User: The target is a WbqC-like family protein from Chitinophagaceae, and the binder is a 70-residue minibinder.
Target sequence: MIKQNNKISPLIIDSQYFGTINYYKILNNFSNIEIEQYESYQKMSFRNRCMVAGSNGVVGLSVPLEKGRGQRELMKDVRISYSDKWQVQHWRTIESCYSRAPFFEFYRDGVWQLLRQKETYLLDLNMATLNWLKKVLKIPGDISLTRQYLKTYPEGVADRRSTILPKNYQQAETCPRYTQVFEDRIGFQPNLSILDLLFCCGPETSSLLQTTF
Starting binder, the first parent sequence: MRLSRAEREYKREMLAYLRDEIAFYAAMIEFFRRKLARGGKRYDQNRQIYRWAQRRYAEDIASYRALERQ

Modelled complex:
């Protein structure tokens, strides 16, 4: 069976920059996915940060924002700062972390194409990463953007906004077990960016996202 | 027996999925074939991926042909 059981009810979820493995596990369970764009930006989140594993530990890659991380702009209006050369810095870190991963060389050009684009808005960057990964991972749901902000959603709508955060991302949900590049040095690091799973496991990533652990 | 409208739609979607899978694994096979030709420290790892991709490709080809005949 190629297609897994998908819920018909909509999923409402925030966008993430190269989101976590568990974020993509959530996406994989829904046929209709609406990405929240009218909610105010929230700091201390994966909206502008992803976690990768280097030889000396977990490294956070943060996209800098023009008004900083304390801003209250609507997510659709949050602008990326280009005062620092963050695109090359993120790329160099990703290369350093994953050059020895089995599938890095196969996927690297796709990831670089995402990073080299000078997106004006953080949401557009996040949607570009989402759409590329959805294609690569064969995630079946349809992606759209919310059309208004609702504080709460009625019964039957899965509201998963802000459920995976930097403060809790390694605690709550089980991540599939797989061999990581630096596991022998730093131990297994659960629920990193989906990039860690993709570079380490390649096309098996899709089936690993379907595990219930 | 003639396929229903729902069965025709499922077949069309599944054939499209398998075509994409076949193209993906064909590209992966070619990429790792070139890496194996160059050799290097990761030859055994690359060979395992190459053979694994060949198996997936063959499985998808067989599935496509079986579904196409329905």
């Amino acid at each position: 069976m190629i297609k897994q059981n998908n819920k018909i009810s909509p999923l409402i979820i925030d966008s993430q920059y190269f989101g976590t493995i568990n974020y993509y596990k959530i996406l994989n369970n829904f046929s209709n996915i609406e990405i929240e764009q009218y909610e105010s930006y929230q700091k201390m989140s994966f909206r502008n940060r992803c976690m990768v594993a280097g030889s000396n530990g977990v490294v956070g890659l943060s996209v800098p924002l023009e008004k900083g991380r304390g801003q209250r702009e609507l997510m659709k209006d949050v602008r990326i700062s280009y005062s620092d050369k963050w695109q090359v810095q993120h790329w160099r870190t990703i290369e350093s972390c994953y050059s020895r991963a089995p599938f890095f060389e196969f996927y690297r050009d796709g990831v670089w194409q995402l990073l080299r684009q000078k997106e004006t808005y953080l949401l557009d960057l996040n949607m570009a990463t989402l759409n590329w990964l959805k294609k690569v991972l064969k995630i079946p749901g349809d992606i759209s953007l919310t059309r208004q902000y609702l504080k709460t959603y009625p019964e039957g709508v899965a509201d998963r906004r802000s459920t995976i955060l930097p403060k809790n991302y390694q605690q709550a949900e089980t991540c599939p077990r797989y061999t990581q590049v630096f596991e022998d040095r730093i131990g297994f690091q659960p629920n990193l960016s989906i990039l860690d799973l993709l570079f380490c496991c390649g096309p098996e990533t899709s089936s690993l996202l379907q595990t219930t652990f | 027996m003639r396929l229903s409208r729902a069965e025709r739609e499922y077949k069309r979607e599944m054939l499209a999925y398998l075509r994409d899978e076949i193209a993906f694994y064909a590209a992966m096979i070619e990429f790792f074939r070139r890496k194996l030709a160059r050799g290097g420290k990761r030859y055994d790892q690359n060979r395992q991926i190459y053979r694994w991709a060949q198996r997936r490709y063959a499985e998808d080809i067989a599935s496509y042909r079986a579904l196409e005949r329905q």
All structures and binding outcomes here are computed from predicted interfaces, and none has been measured. Does Trp52Tyr render the binder less effective at binding the target?

Model: No, the mutant is predicted to be more effective. Position 52 is in the binder's helix 2, where Trp52 packs against Pro203 and Glu204 of the target. Tyr52 keeps both contacts and adds a hydrogen bond to Glu204. Elsewhere, the binder's Phe32 loses its contact with the target's Phe103. A likely reason for the gain is that tyrosine stays aromatic for the proline while its hydroxyl gives the acidic Glu204 a polar partner. Tyr52 is carried forward into the parent sequence.

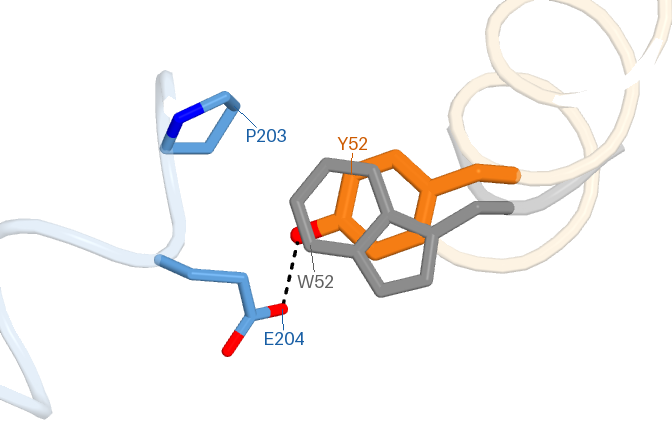
Close-up of Trp52Tyr, with the old side chain in gray, the new one in orange and target residues Pro203 and Glu204 in blue. Here and below, any dashes link polar atoms that lie close in one sampled model; a bond that most other predictions lack is treated as absent in the text.

User: True or false: Arg42Tyr strengthens binding to the target.

Model: False; binding is predicted to get much weaker. Arg42 lies in the loop between the binder's two helices. Its side chain hydrogen-bonds to the backbone of the target's Ser99 and also lies against Arg100, even though those two arginines carry like charges. Tyr42 has no reliably predicted placement, so no replacement contacts can be read. Tyrosine removes the charge clash, but that evidently doesn't compensate. The probable cost is the long, strongly polar side chain that reaches the Ser99 backbone. The parent sequence keeps Arg42.

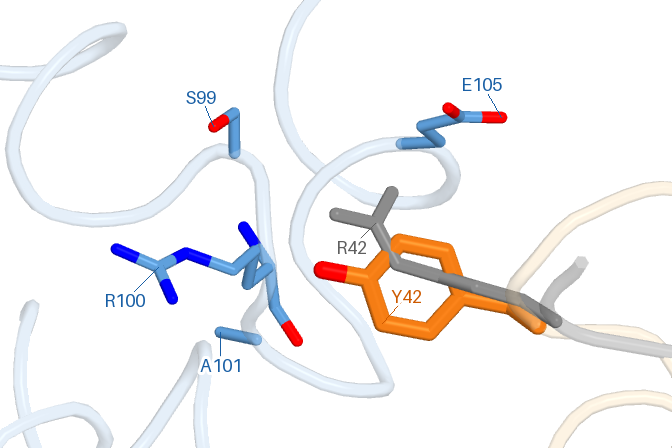
Close-up of Arg42Tyr, with the mutant laid onto the earlier design's pose and target residues Ser99, Arg100, Ala101 and Glu105 shown.

User: After Phe32Ile, how well does this binder bind?

Model: Probably less well than before, by the prediction. Phe32 is in helix 1 and packs on the target's Phe106. Ile32 touches Phe103 instead, and the whole binder settles into a shifted pose. Some contacts appear: Ala27 with Phe106, Phe31 with Phe103, and Arg42 with Pro102. Others vanish: Tyr17 with Lys138, and both Phe24 and Tyr25 with Pro203. Isoleucine is still hydrophobic, but it is smaller and has no ring, so it may simply fill the space beside Phe106 less well. Phe32 stays.

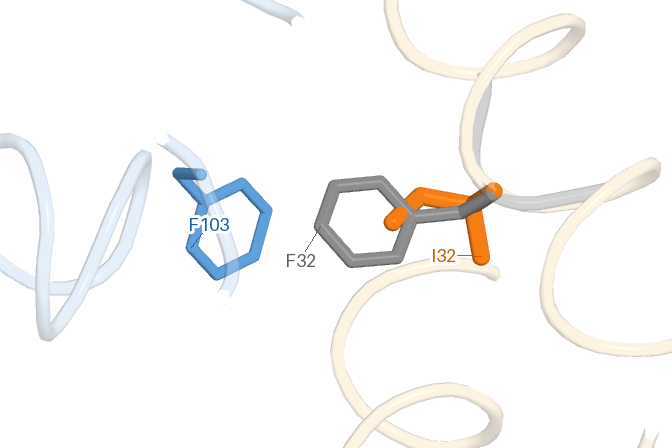
Close-up of Phe32Ile, with the old binder laid onto the new pose and target residue Phe103 shown.

User: Up, down, or flat: binding after Gln45Glu?

Model: Down, according to the prediction. Gln45, near the start of helix 2, rests against the target's Pro102. Glu45 is almost the same size and shape, yet its position can't be predicted with confidence, and the proline contact is no longer seen. Since size hardly changes, the added negative charge is the natural suspect: a charged group gains nothing from a nonpolar proline. The parent sequence is unchanged.

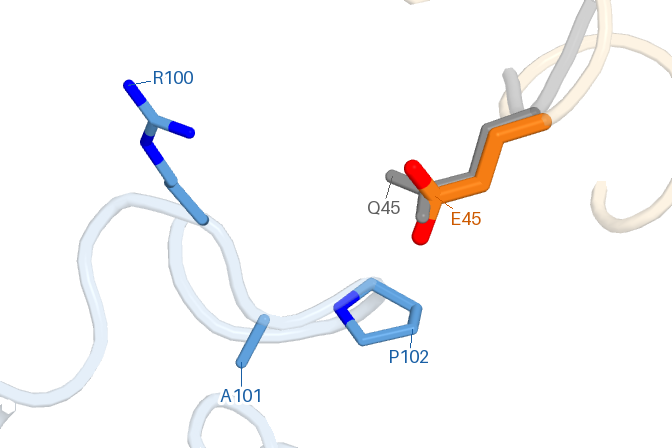
Close-up of Gln45Glu, with target residues Arg100, Ala101 and Pro102 shown.

User: Does Gln45Trp reduce the binder's affinity for the target?

Model: Yes, predicted affinity seems to decrease, and by a large margin. The same Gln45 contact with Pro102 is at stake. Tryptophan can often pack well on proline, but here Trp45 has no trustworthy placement and no contact can be assigned to it. Its bulk is the likeliest problem, as it is far larger than glutamine. Taken with the glutamate mutant, this suggests a site that prefers a side chain both uncharged and moderate in size. Gln45 remains.

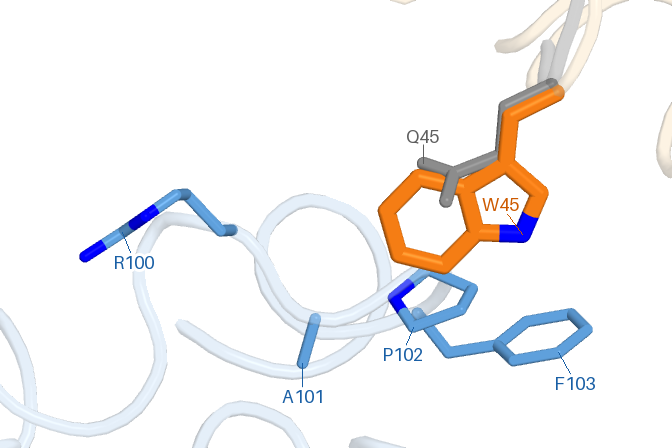
Close-up of Gln45Trp, with the mutant laid onto the earlier design's pose and target residues Arg100, Ala101, Pro102 and Phe103 shown.

User: Does Phe24His render the binder less effective at binding the target?

Model: Yes, it is predicted to be less effective. Phe24, in helix 1, packs on both Phe106 and Pro203 of the target. His24 still reaches Phe106 but loses Pro203, and the neighboring Phe32 loses its own contact with Phe106. Histidine keeps an aromatic ring, but a smaller and more polar one, which probably makes it a poorer hydrophobic partner without supplying a new interaction in return. The parent sequence keeps Phe24.

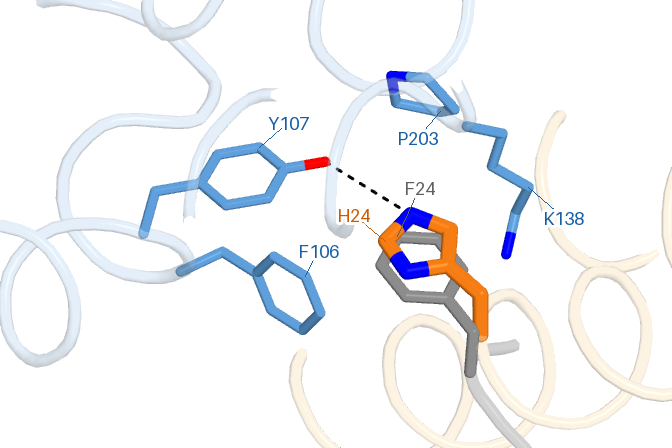
Close-up of Phe24His, with target residues Phe106, Tyr107, Lys138 and Pro203 shown.

User: True or false: Phe31Leu strengthens binding to the target.

Model: False; the prediction is that binding gets weaker. Phe31 is in helix 1, packed against Glu105 and Phe106 of the target. Leu31 can't be placed confidently, so neither contact is retained in any dependable way. Leucine is as greasy as the site could ask for, which points to the loss of the flat, larger aromatic ring beside Phe106 as the likely cost. Phe31 stays in the parent sequence.

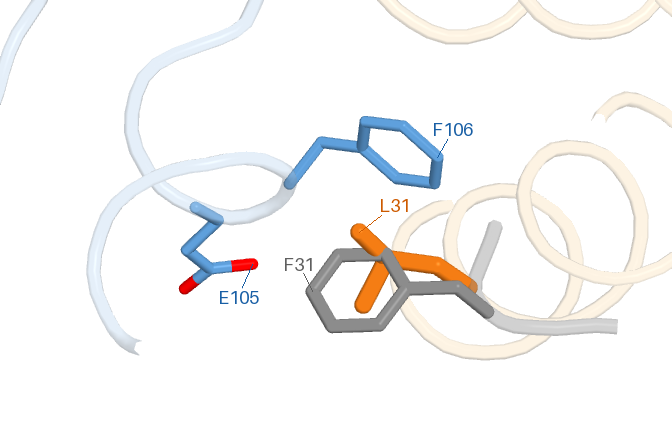
Close-up of Phe31Leu, with target residues Glu105 and Phe106 shown.

User: After Ala27Val, how well does this binder bind?

Model: Probably better than before, by the prediction. Ala27 is in helix 1 and only just comes within reach of the target's Phe106. Val27 packs against that ring properly. The change adds a little hydrophobic bulk, and the simplest inference is that it fills space alanine leaves open. Val27 joins Tyr52 in the parent sequence.

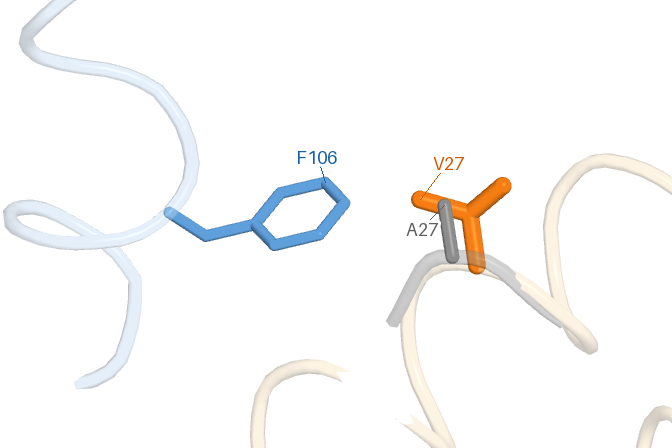
Close-up of Ala27Val, with target residue Phe106 shown.

User: Up, down, or flat: binding after Phe31Glu?

Model: Down, and steeply, in the prediction. Phe31 again starts out packed on Glu105 and Phe106. Glu31 has no dependable position, and those contacts are gone. The chemistry offers a plain explanation: the mutant gives up a hydrophobic ring and puts a negative charge near the target's own negative Glu105. Leucine, which at least stays hydrophobic, had a smaller predicted penalty here. Phe31 is kept.

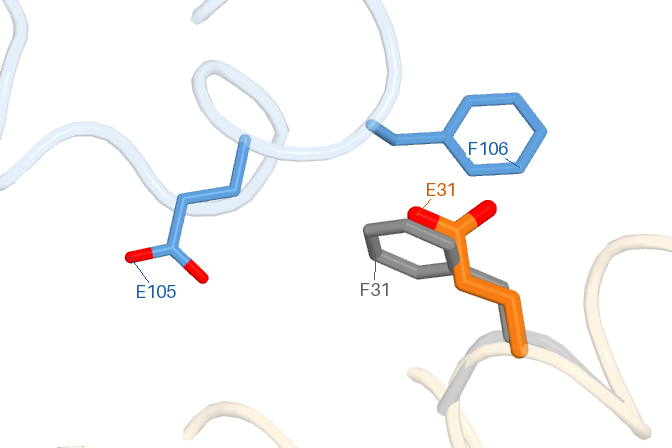
Close-up of Phe31Glu, with the mutant laid onto the earlier design's pose and target residues Glu105 and Phe106 shown.

User: Does Lys35Asp reduce the binder's affinity for the target?

Model: Yes, predicted affinity seems to decrease. Lys35, farther along helix 1, forms a salt bridge with the target's Glu105. Asp35 makes no lasting contact with the target. Arg42 is affected too: it loses a salt bridge to Glu105 and picks up a hydrogen bond to the backbone of Ala101. Replacing a positive side chain with a negative one opposite a glutamate turns attraction into repulsion, which probably accounts for the loss. The parent sequence keeps Lys35.

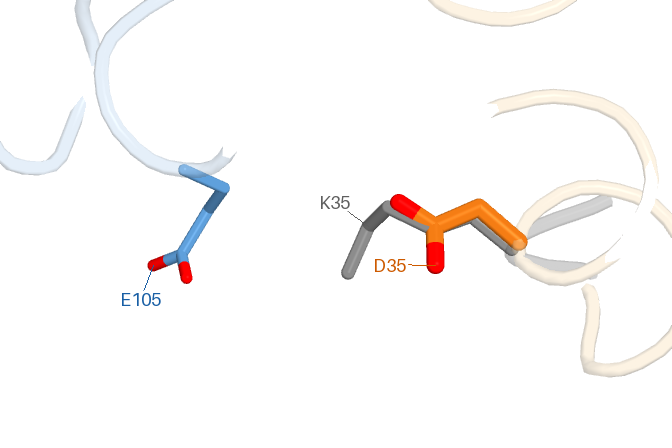
Close-up of Lys35Asp, with target residue Glu105 shown.

User: Does Phe24Asp render the binder less effective at binding the target?

Model: No, it is predicted to be more effective. Phe24 packs on the target's Phe106 and Pro203, and Asp24 gives up both contacts. In exchange it forms a salt bridge with the target's Lys138. Nearby, the binder's Asp20 gains a salt bridge to the same lysine while Glu21 loses one. The likely benefit is a negative charge placed close to a positive one. Histidine, normally mostly neutral, would not bring that charge, which fits its poorer showing at this position. Asp24 enters the parent sequence alongside Val27 and Tyr52.

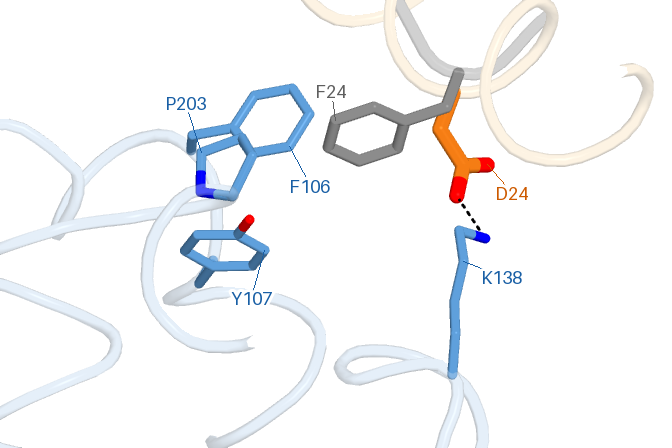
Close-up of Phe24Asp, with target residues Phe106, Tyr107, Lys138 and Pro203 shown.

User: True or false: Ala37Arg strengthens binding to the target.

Model: False; predicted binding is essentially unchanged. Residue 37 is near the end of helix 1, and neither Ala37 nor Arg37 holds a steady contact with the target. The one recorded difference is distant: the binder's Tyr17 now packs on the target's Ile2. With no partner for the arginine, a flat result is unsurprising. The parent sequence retains Ala37.

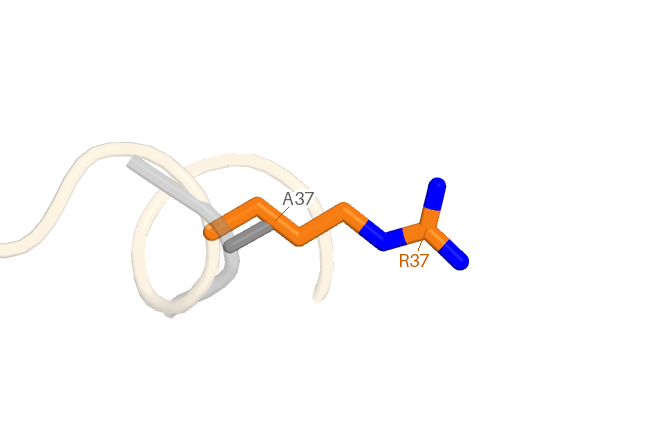
Close-up of Ala37Arg, with no target residue close enough to be drawn.

User: After Arg69Ala, how well does this binder bind?

Model: Probably about as well as before, by the prediction. Arg69 is next to the binder's C-terminal residue, at the end of helix 2, and has no steady contact with the target. Ala69 has none either. Tyr17 gains a contact with the target's Met1, but this brings no clear predicted benefit. Removing a charge that has no partner across the interface would be expected to matter little. Arg69 stays.

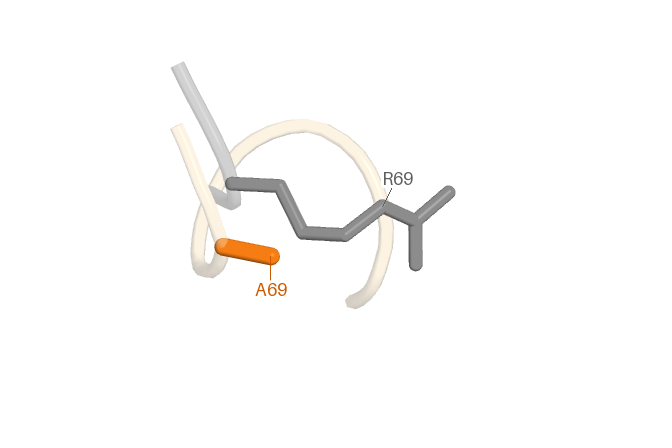
Close-up of Arg69Ala, with no target residue close enough to be drawn.

User: Up, down, or flat: binding after Tyr25Phe?

Model: Up, in the prediction. Tyr25 is in helix 1 and packs on the target's Pro203; Phe25 does the same. The change only removes a hydroxyl, for which no hydrogen bond to the target is seen. Losing that polar group may suit the contact with a nonpolar proline. The binder's Met14 also gains packing on Ile2, though the contacts can't show how much that contributes. Phe25 is added to the parent sequence, with Asp24, Val27 and Tyr52.

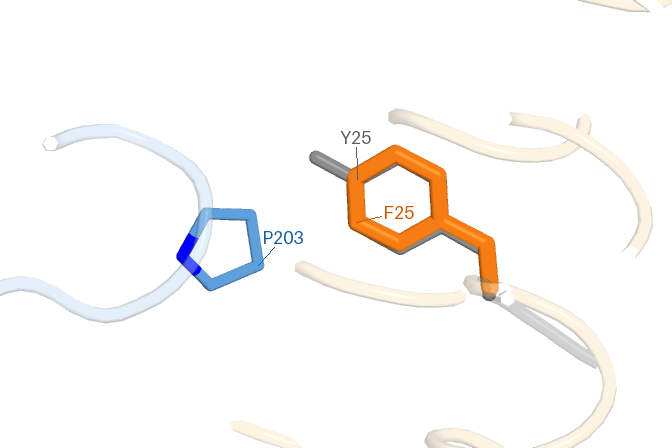
Close-up of Tyr25Phe, with target residue Pro203 shown.

User: Does Lys35Asp reduce the binder's affinity for the target in this updated parent sequence?

Model: Yes, predicted affinity seems to decrease, this time by a lot. In this background Lys35 makes only marginal contact with Glu105. Asp35 has no steady contact, and the binder's pose shifts. Repulsion between two negative side chains is again the reasonable inference, but the contacts don't explain why the drop is larger than in the earlier background. Lys35 remains.

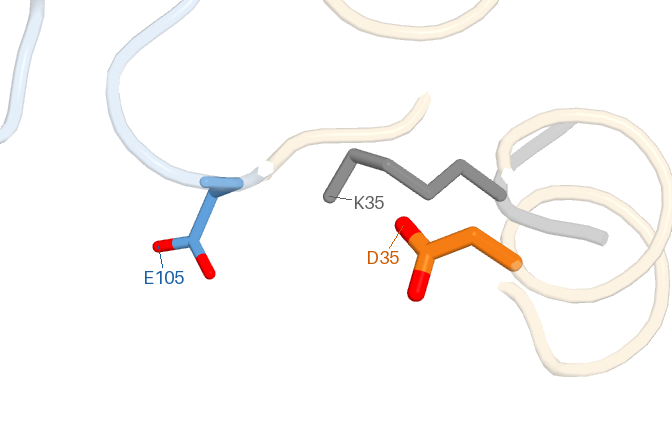
Close-up of Lys35Asp in the updated parent sequence, with target residue Glu105 shown.

User: Does Asp20Glu render the binder less effective at binding the target?

Model: No; it is predicted to be equally effective. Asp20, in helix 1, has a salt bridge with the target's Lys138. Glu20 carries the same charge on a longer side chain, but comes only marginally close to that lysine. Asp24 also pairs with Lys138, which may cushion the loss. The parent sequence keeps Asp20.

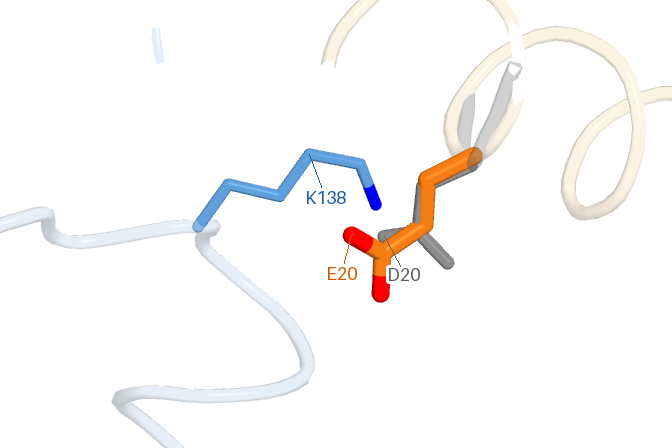
Close-up of Asp20Glu, with target residue Lys138 shown.

User: Which sequence comes out best?

Model: The parent sequence as it now stands, with Trp52Tyr, Ala27Val, Phe24Asp and Tyr25Phe together. It is predicted to bind far better than the starting binder, with a confidently modelled interface.
Best design: MRLSRAEREYKREMLAYLRDEIADFAVMIEFFRRKLARGGKRYDQNRQIYRYAQRRYAEDIASYRALERQ

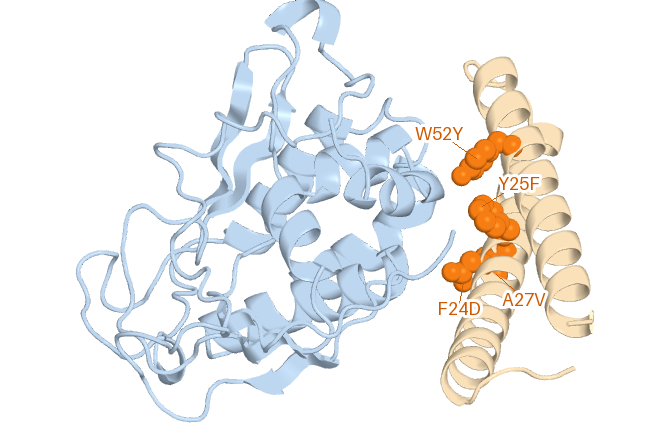
The whole complex, with the target in pale blue, the binder in pale orange and the side chains that differ from the start as orange spheres.

User: So what does this target want from a binder?

Model: The predictions favor a helix 1 that is hydrophobic where it meets Phe106 and Pro203, and charged where it meets Lys138 and Glu105. Against Phe106, keep phenylalanine at 31, where both leucine and glutamate do worse, and at 32, where only isoleucine was tried. Valine at 27 adds useful bulk, and phenylalanine at 25 suits Pro203.

Near Lys138, an acid at 24 is favored over phenylalanine or histidine. At 20, aspartate and glutamate come out level. Opposite Glu105, position 35 should stay positive, as aspartate fails there in two backgrounds.

In the loop, Arg42 looks valuable for reaching the Ser99 backbone, though tyrosine is the only alternative tested. In helix 2, position 45 favors neutral, mid-sized glutamine beside Pro102, over a charge or a bulky ring. Tyrosine at 52 serves both Pro203 and Glu204. Met28 and Ile49 also pack on the target, around Phe103, but no change tests them.

What to avoid is negative charge near Glu105, lost aromatic rings beside Phe106, and oversized side chains at Pro102. The single changes at 37 and 69, which lie away from the target, make little predicted difference, so effort is better spent on the contacting positions.